# Shaping a nanobody against DOPA 4,5-dioxygenase

The target is DOPA 4,5-dioxygenase from a yeast of the family Dipodascaceae, and the binder is a 113-residue nanobody.

Target sequence: MKDNKPGPNFNANFISYDIHTYYNQNYEGSRQEAKALYDKLVEDFSDEIAKGELNVYDLVDEPAGIHPIGMWEIDFKSPELFSRLVPWYQWNHGNLSVLVHPFSSKGARADHTNHALWIGDRVNLIKDKL

Starting nanobody: EVQLVESGGGVVQPGGSLRLSCVASRIGYRLDQVAWYRQTPGNQRDWLATIAGETFIKYADSVKGRFTVSRDNAKNTVYLQMNSLRPEDTALYYCRDFRYDYWGQGTLVTVSS

Predicted structure:
Amino acid sequence: MKDNKPGPNFNANFISYDIHTYYNQNYEGSRQEAKALYDKLVEDFSDEIAKGELNVYDLVDEPAGIHPIGMWEIDFKSPELFSRLVPWYQWNHGNLSVLVHPFSSKGARADHTNHALWIGDRVNLIKDKL
Amino acid sequence: EVQLVESGGGVVQPGGSLRLSCVASRIGYRLDQVAWYRQTPGNQRDWLATIAGETFIKYADSVKGRFTVSRDNAKNTVYLQMNSLRPEDTALYYCRDFRYDYWGQGTLVTVSS
Repeated sequence: MKDNKPGPNFNANFISYDIHTYYNQNYEGSRQEAKALYDKLVEDFSDEIAKGELNVYDLVDEPAGIHPIGMWEIDFKSPELFSRLVPWYQWNHGNLSVLVHPFSSKGARADHTNHALWIGDRVNLIKDKL
Repeated sequence: EVQLVESGGGVVQPGGSLRLSCVASRIGYRLDQVAWYRQTPGNQRDWLATIAGETFIKYADSVKGRFTVSRDNAKNTVYLQMNSLRPEDTALYYCRDFRYDYWGQGTLVTVSS
């Protein structure tokens, strides 16, 4: 088979991207929806996870740090994955709120506020901890 | 600085088994997203298996059914159990941490009669 030309990295100011999926850990329906989305992502991007192009982390069923409710997250460094993942979340997120943000030279506060993209309803992050 | 350390390589006859181990050089560095690779001279490293967290495991077709990746969280160790070894499995075997892209120095596996 053929040449595969990975796309360029993000610009020098944006090193990588994080995507967080939020759910209400106190409601069974919300937890089940979050787990279903997690399982679907792992299935749909299994090759990328296997090769280390996409890192996926387990559900966190409690508030932690800046995150006021349950969430799970991924991170990745390629613009190619950005172009596939954002539409994937837009199509599949259901009732869950999803935060897309860079890891950038401007720092975590800017990344979670001014640089943030929300799919679905915005979640009020605990910004004091940024 | 963190380095990964592979161990358990050696010489084994065809059909034999070996268990490789991967640990981090720094106490407290949690191995989470780890893959195994192997390399023969003059070739690029071939991916073999990935274990990430406690739920994701995937294998290359060339080793599926013969190799098993696993983790012991109490020992912060990732293993590669290699069964039914063949001469073409002779290679330098590496573990790799995806979070910060750390590699080990490799452990040599030689399968010969």

The site runs from a helix bearing the target's Val42, Ser46, Asp47, Ile49, Ala50 and Lys51, through a loop at Gly52 and Leu54, into a strand formed by Asn55, Val56 and Tyr57. Numbering is sequential along each chain and follows no antibody scheme.

Every structure here is computed, and every verdict on binding is a prediction drawn from the modeled interface. Each design makes one swap in the nanobody and is compared with the reference, the best design so far.

## 1. Gly53→Leu

The binder's Gly53, in CDR2, has no steady contact with the target. With Gly53→Leu, predicted affinity improves, and this design becomes the reference. Leucine rests against the target's Val56, probably burying nonpolar surface that glycine cannot reach.

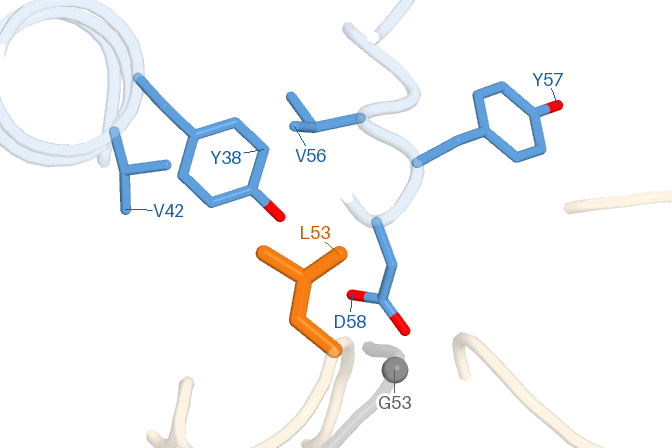
Gly53→Leu near the target's Val42, Val56 and Tyr57, with the old residue gray, the new one orange and target residues blue. Only one of the repeated predictions is pictured each time, with dashes for its possible hydrogen bonds; some don't hold up in repeat predictions, and the text doesn't count them.

## 2. Ala35→Leu

The binder's Ala35, in CDR1, just grazes the target's Ala50. The variant's predicted grip is far looser, and the reference stands. No reliable binding arrangement emerges, perhaps because there is too little room here for leucine.

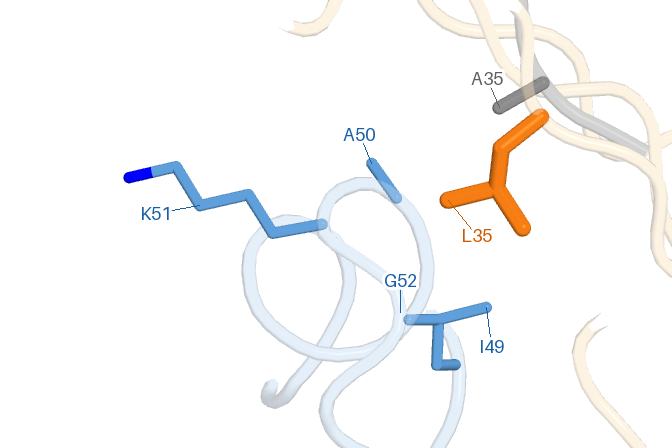
Ala35→Leu near the target's Ile49, Ala50 and Lys51.

## 3. Phe98→Ala

In CDR3, Phe98 lies against the target's Ala50, Lys51 and Gly52. With Phe98→Ala, the modeled association seems to hold, and the reference is unchanged. Alanine only brushes the target's Gly52 and Asn55, but the binder's Arg99 gains a hydrogen bond to the target's Val56 backbone and contact with Tyr57. These gains may offset the missing ring.

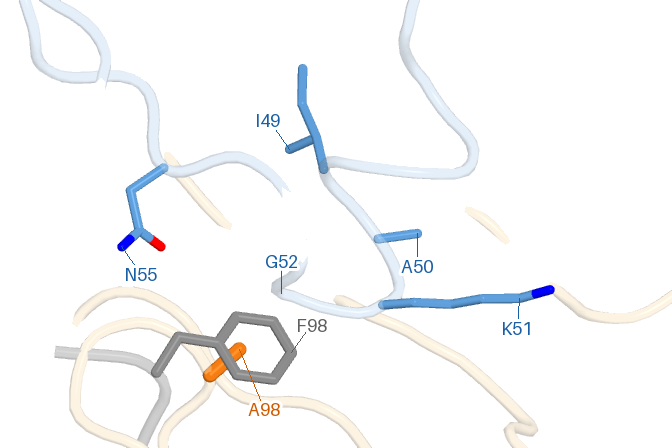
Phe98→Ala near the target's Ala50, Lys51, Gly52 and Asn55.

## 4. Gln33→His

Gln33, in CDR1, hydrogen-bonds to the backbone of the target's Val56. Applied to the reference, Gln33→His strongly disfavors predicted binding and is dropped. The complex cannot be modeled with confidence. Histidine is also polar, but its rigid ring may be unable to put a bonding group where glutamine's flexible arm does.

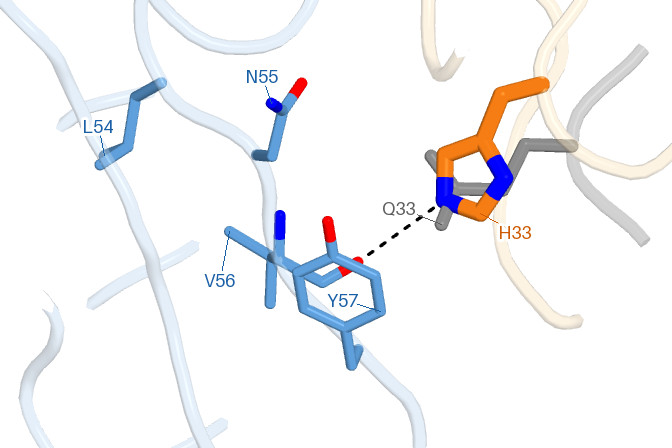
Gln33→His near the target's Asn55, Val56 and Tyr57.

## 5. Phe56→Tyr

The binder's Phe56, in CDR2, covers Val42, Ser46, Ile49 and Ala50 on the target helix. Predicted affinity worsens sharply with Phe56→Tyr, so phenylalanine stays. The variant finds no dependable placement. Its added hydroxyl may crowd this largely nonpolar patch or be buried without a partner.

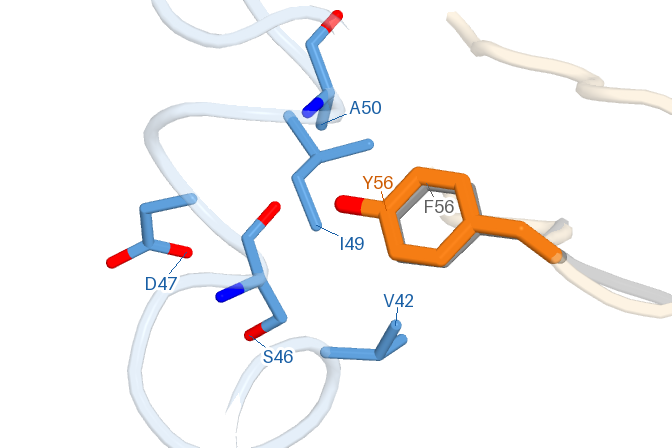
Phe56→Tyr, laid onto the earlier design's pose, with the target's Val42, Ser46, Ile49 and Ala50.

## 6. Leu53→Tyr

The reference's Leu53 leans on the target's Val56. The Leu53→Tyr variant has a looser predicted grip and is set aside. Tyrosine still touches Val56, so the contacts alone do not explain the loss, though a long, flat ring may fit less well than a compact side chain.

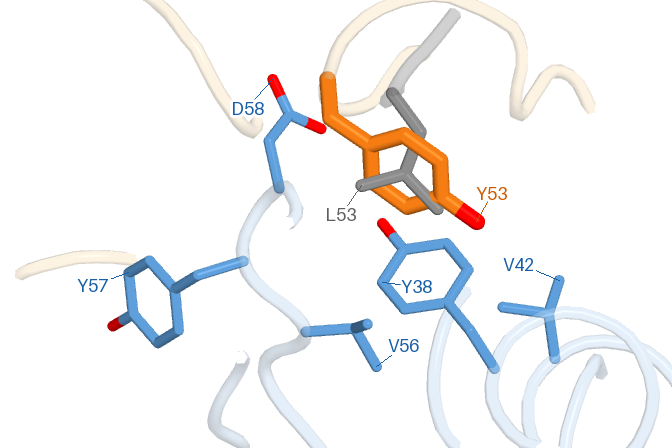
Leu53→Tyr near the target's Tyr38, Val56 and Tyr57.

## 7. Phe98→Tyr

The binder's Phe98 still rests on the target's Ala50, Lys51 and Gly52. With Phe98→Tyr, the modeled association seems to improve, giving a new reference that carries Leu53 and Tyr98. Tyrosine keeps those contacts and adds a hydrogen bond to the Ala50 backbone. Carbonyls at the end of a helix often lack partners, which may be why a hydroxyl suits this spot.

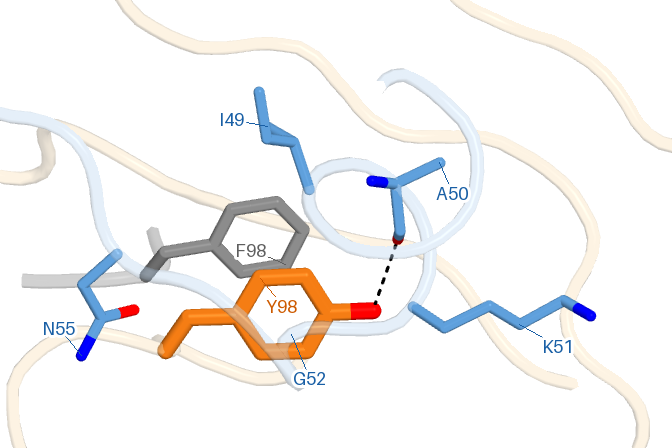
Phe98→Tyr near the target's Ala50, Lys51 and Gly52.

## 8. Phe56→Val

The binder's Phe56 spans the target's Val42, Ser46, Ile49 and Ala50. Phe56→Val is predicted to be about neutral for binding, and the reference stays. Valine reaches only Ile49 and Ala50, and the binder's Trp47 no longer nestles against Ala50. The binder's Asp32 also nears the target's like-charged Asp58.

In apparent compensation, the binder's Gln33 gains hydrogen bonds to the target's Asn55 and Leu54 backbone. Nonpolar character may matter more at position 56 than a ring does.

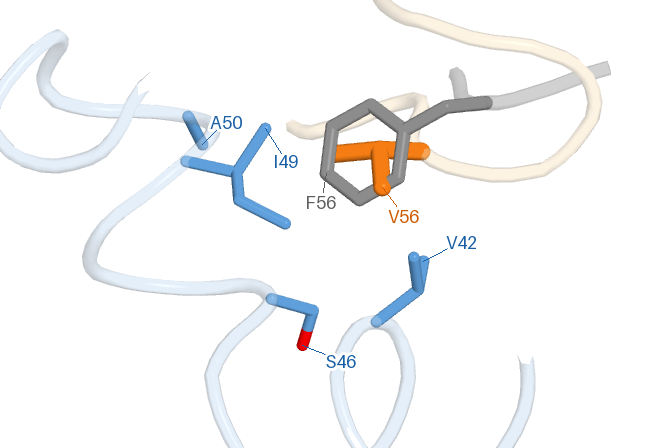
Phe56→Val with the target's Val42, Ser46, Ile49 and Ala50.

## 9. Leu53→Tyr, with Tyr98 present

Leu53, which contacts the target's Val56, is now swapped in the updated reference. Predicted affinity worsens greatly, and leucine is kept. Tyrosine touches Val56 and even hydrogen-bonds to its backbone, so the contacts leave the drop unexplained. An extra hydrogen bond does not guarantee a better design.

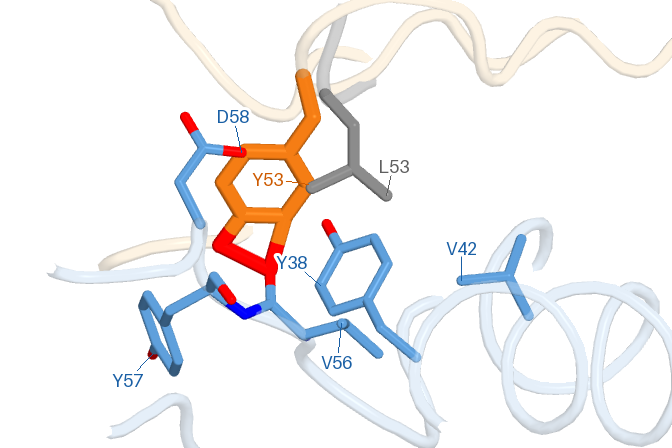
Leu53→Tyr near the target's Val42, Val56 and Tyr57.

## 10. Tyr29→Phe

Tyr29, in CDR1, makes no lasting contact with the target. The Tyr29→Phe variant's predicted grip is tighter, and it becomes the reference, retaining Leu53 and Tyr98. Phe29 also stays clear of the target, but the binder's Gln33 gains hydrogen bonds to the backbone of the target's Ile49 and Leu54. The benefit is probably indirect, perhaps through the way CDR1 settles.

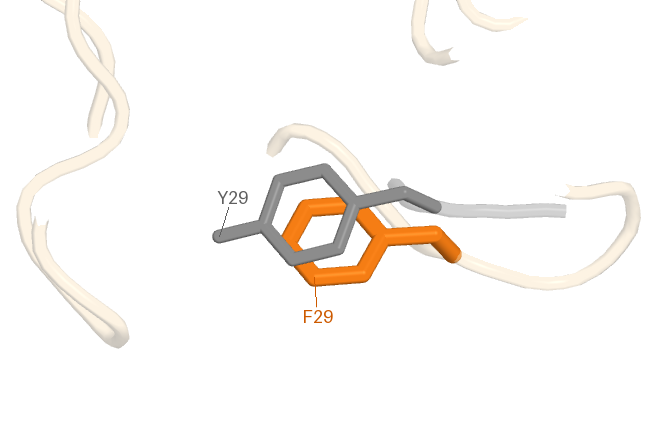
Tyr29→Phe, with no target residue close enough to be drawn.

## 11. Gly28→Pro

The neighboring Gly28 likewise has no steady target contact. With Gly28→Pro, the modeled association seems to hold, and the swap is not carried forward. Proline makes no regular contact either, and the loop apparently tolerates its stiffer backbone.

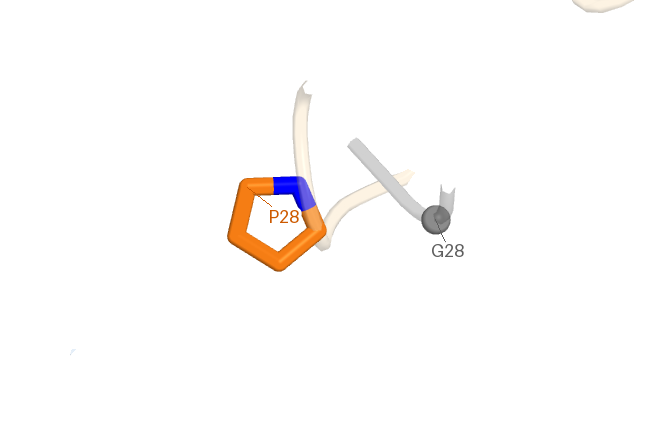
Gly28→Pro, with the old binder laid onto the new pose and no target residue close enough to be drawn.

## 12. Tyr98→Arg

The binder's Tyr98 covers the target's Ala50, Lys51 and Gly52 and bonds to the Ala50 backbone. Tyr98→Arg heavily disfavors predicted binding, so tyrosine remains. No trustworthy complex is found. Since alanine was tolerated earlier, losing the ring is an unlikely sole cause. A long, positive side chain near the target's Lys51 is a more plausible one.

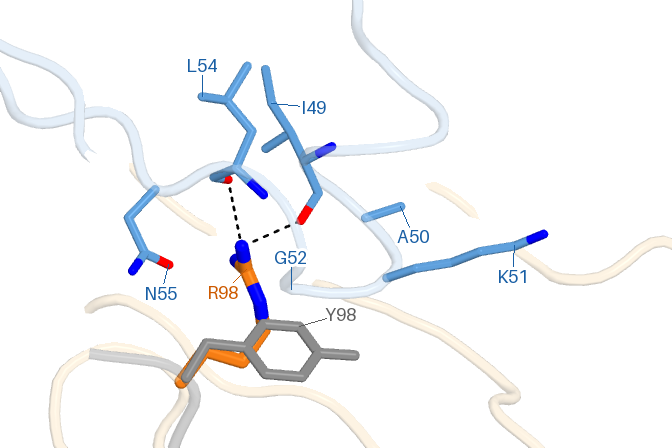
Tyr98→Arg near the target's Ala50, Lys51 and Gly52.

## 13. Gln33→Leu

The binder's Gln33 now hydrogen-bonds to the backbone of the target's Ile49, Leu54 and Val56. Predicted affinity falls steeply with Gln33→Leu, and the reference stands. Leucine touches the target's Tyr57, but its side chain cannot form hydrogen bonds. Together with the histidine result, this suggests that both the chemistry and the reach of the amide matter.

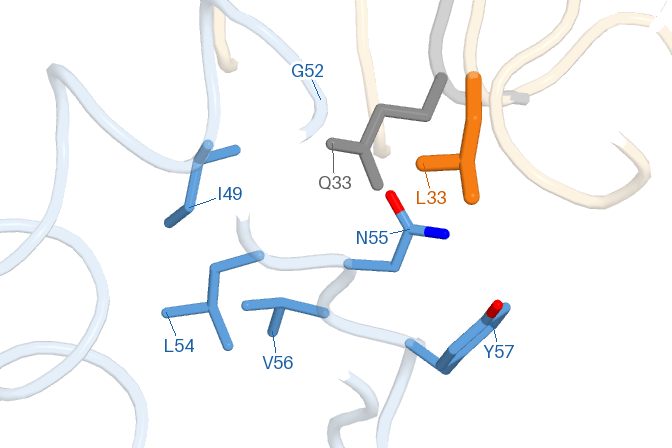
Gln33→Leu near the target's Ile49, Leu54, Val56 and Tyr57.

## 14. Leu53→Pro

In the current reference, Leu53 meets the target's Val56 and Tyr57. The Leu53→Pro variant's predicted grip is neither tighter nor looser, so leucine stays. Proline keeps both contacts and reaches Asp58, consistent with a preference for compact nonpolar side chains. The binder's Glu54 gains a salt bridge to the target's Lys35 and contact with Tyr38, but approaches the negative Asp58, and these effects may cancel.

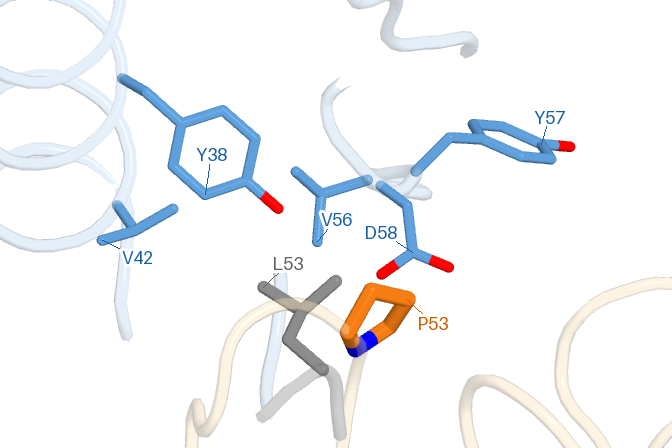
Leu53→Pro near the target's Tyr38, Val56, Tyr57 and Asp58.

## 15. Glu54→Ala

The reference's Glu54, in CDR2, only skims the target's Asp58. With Glu54→Ala, the modeled association seems to hold, and the reference is retained. Alanine makes the same faint contact, suggesting that the charge at this peripheral position matters little.

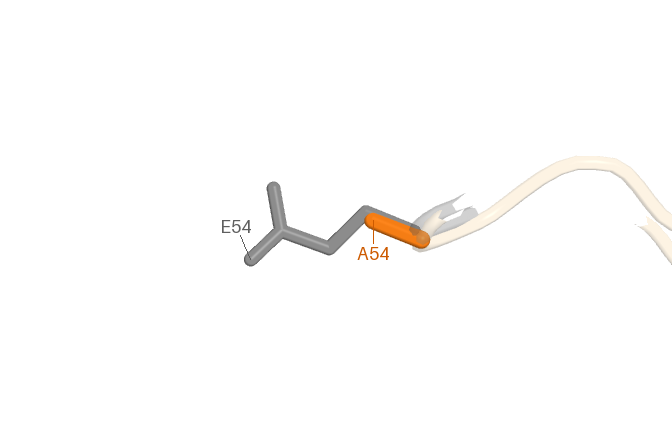
Glu54→Ala, with no target residue close enough to be drawn.

## 16. Phe56→Lys

The binder's Phe56 sits over the target's Val42, Ser46, Ile49 and Ala50. Applied to the reference, Phe56→Lys strongly disfavors predicted binding and is discarded. The nanobody adopts a different pose, in which lysine forms salt bridges with the target's Asp18, Glu73 and Asp75 and lies against Tyr57 and Glu73. The helical patch probably cannot accommodate the charge, and the new pairings do not make up for leaving it.

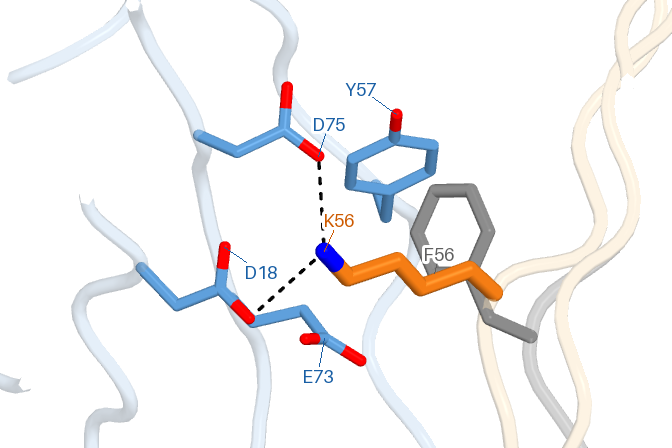
Phe56→Lys, with the old binder laid onto the new pose, near the target's Asp18, Tyr57, Glu73 and Asp75.

## What the target asks of a binder

The best design overall is design 10, Tyr29→Phe/Gly53→Leu/Phe98→Tyr. Its interface is modeled with confidence, and its predicted binding is far better than that of the starting nanobody.

Final nanobody: EVQLVESGGGVVQPGGSLRLSCVASRIGFRLDQVAWYRQTPGNQRDWLATIALETFIKYADSVKGRFTVSRDNAKNTVYLQMNSLRPEDTALYYCRDYRYDYWGQGTLVTVSS

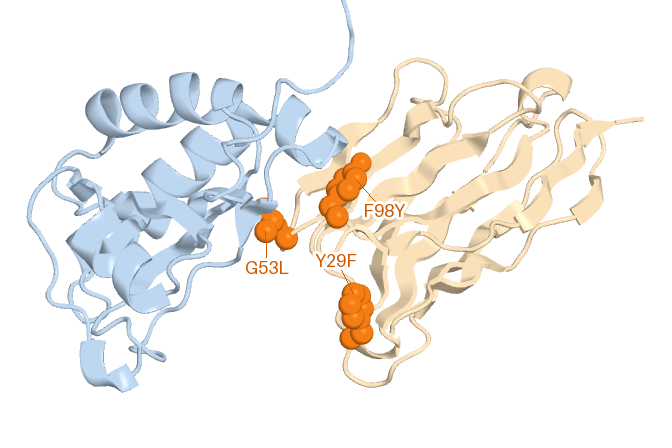
The final complex, with the target pale blue, the binder pale orange and the side chains that differ from the start as orange spheres.

The predictions favor a binder that hydrogen-bonds to the target's exposed backbone. Glutamine at binder position 33 serves the target's Ile49, Leu54 and Val56, while tyrosine at 98 serves Ala50. The binder's Trp47 and Thr50 also bond to the Ala50 backbone, its Arg99 bonds to that of Val56, and its Lys58 pairs with Asp47, although none of these is tested by a swap.

Around those bonds, the predictions favor nonpolar cover: phenylalanine or valine at binder position 56 against the helix, and leucine or proline at 53 against the strand. Phenylalanine at 29 appears to help from a distance, while positions 28 and 54 tolerate the swaps tried. The changes to avoid, by prediction, are histidine or leucine at 33, leucine's bulk at 35, tyrosine at 53, a hydroxyl-bearing ring or lysine at 56, and arginine at 98.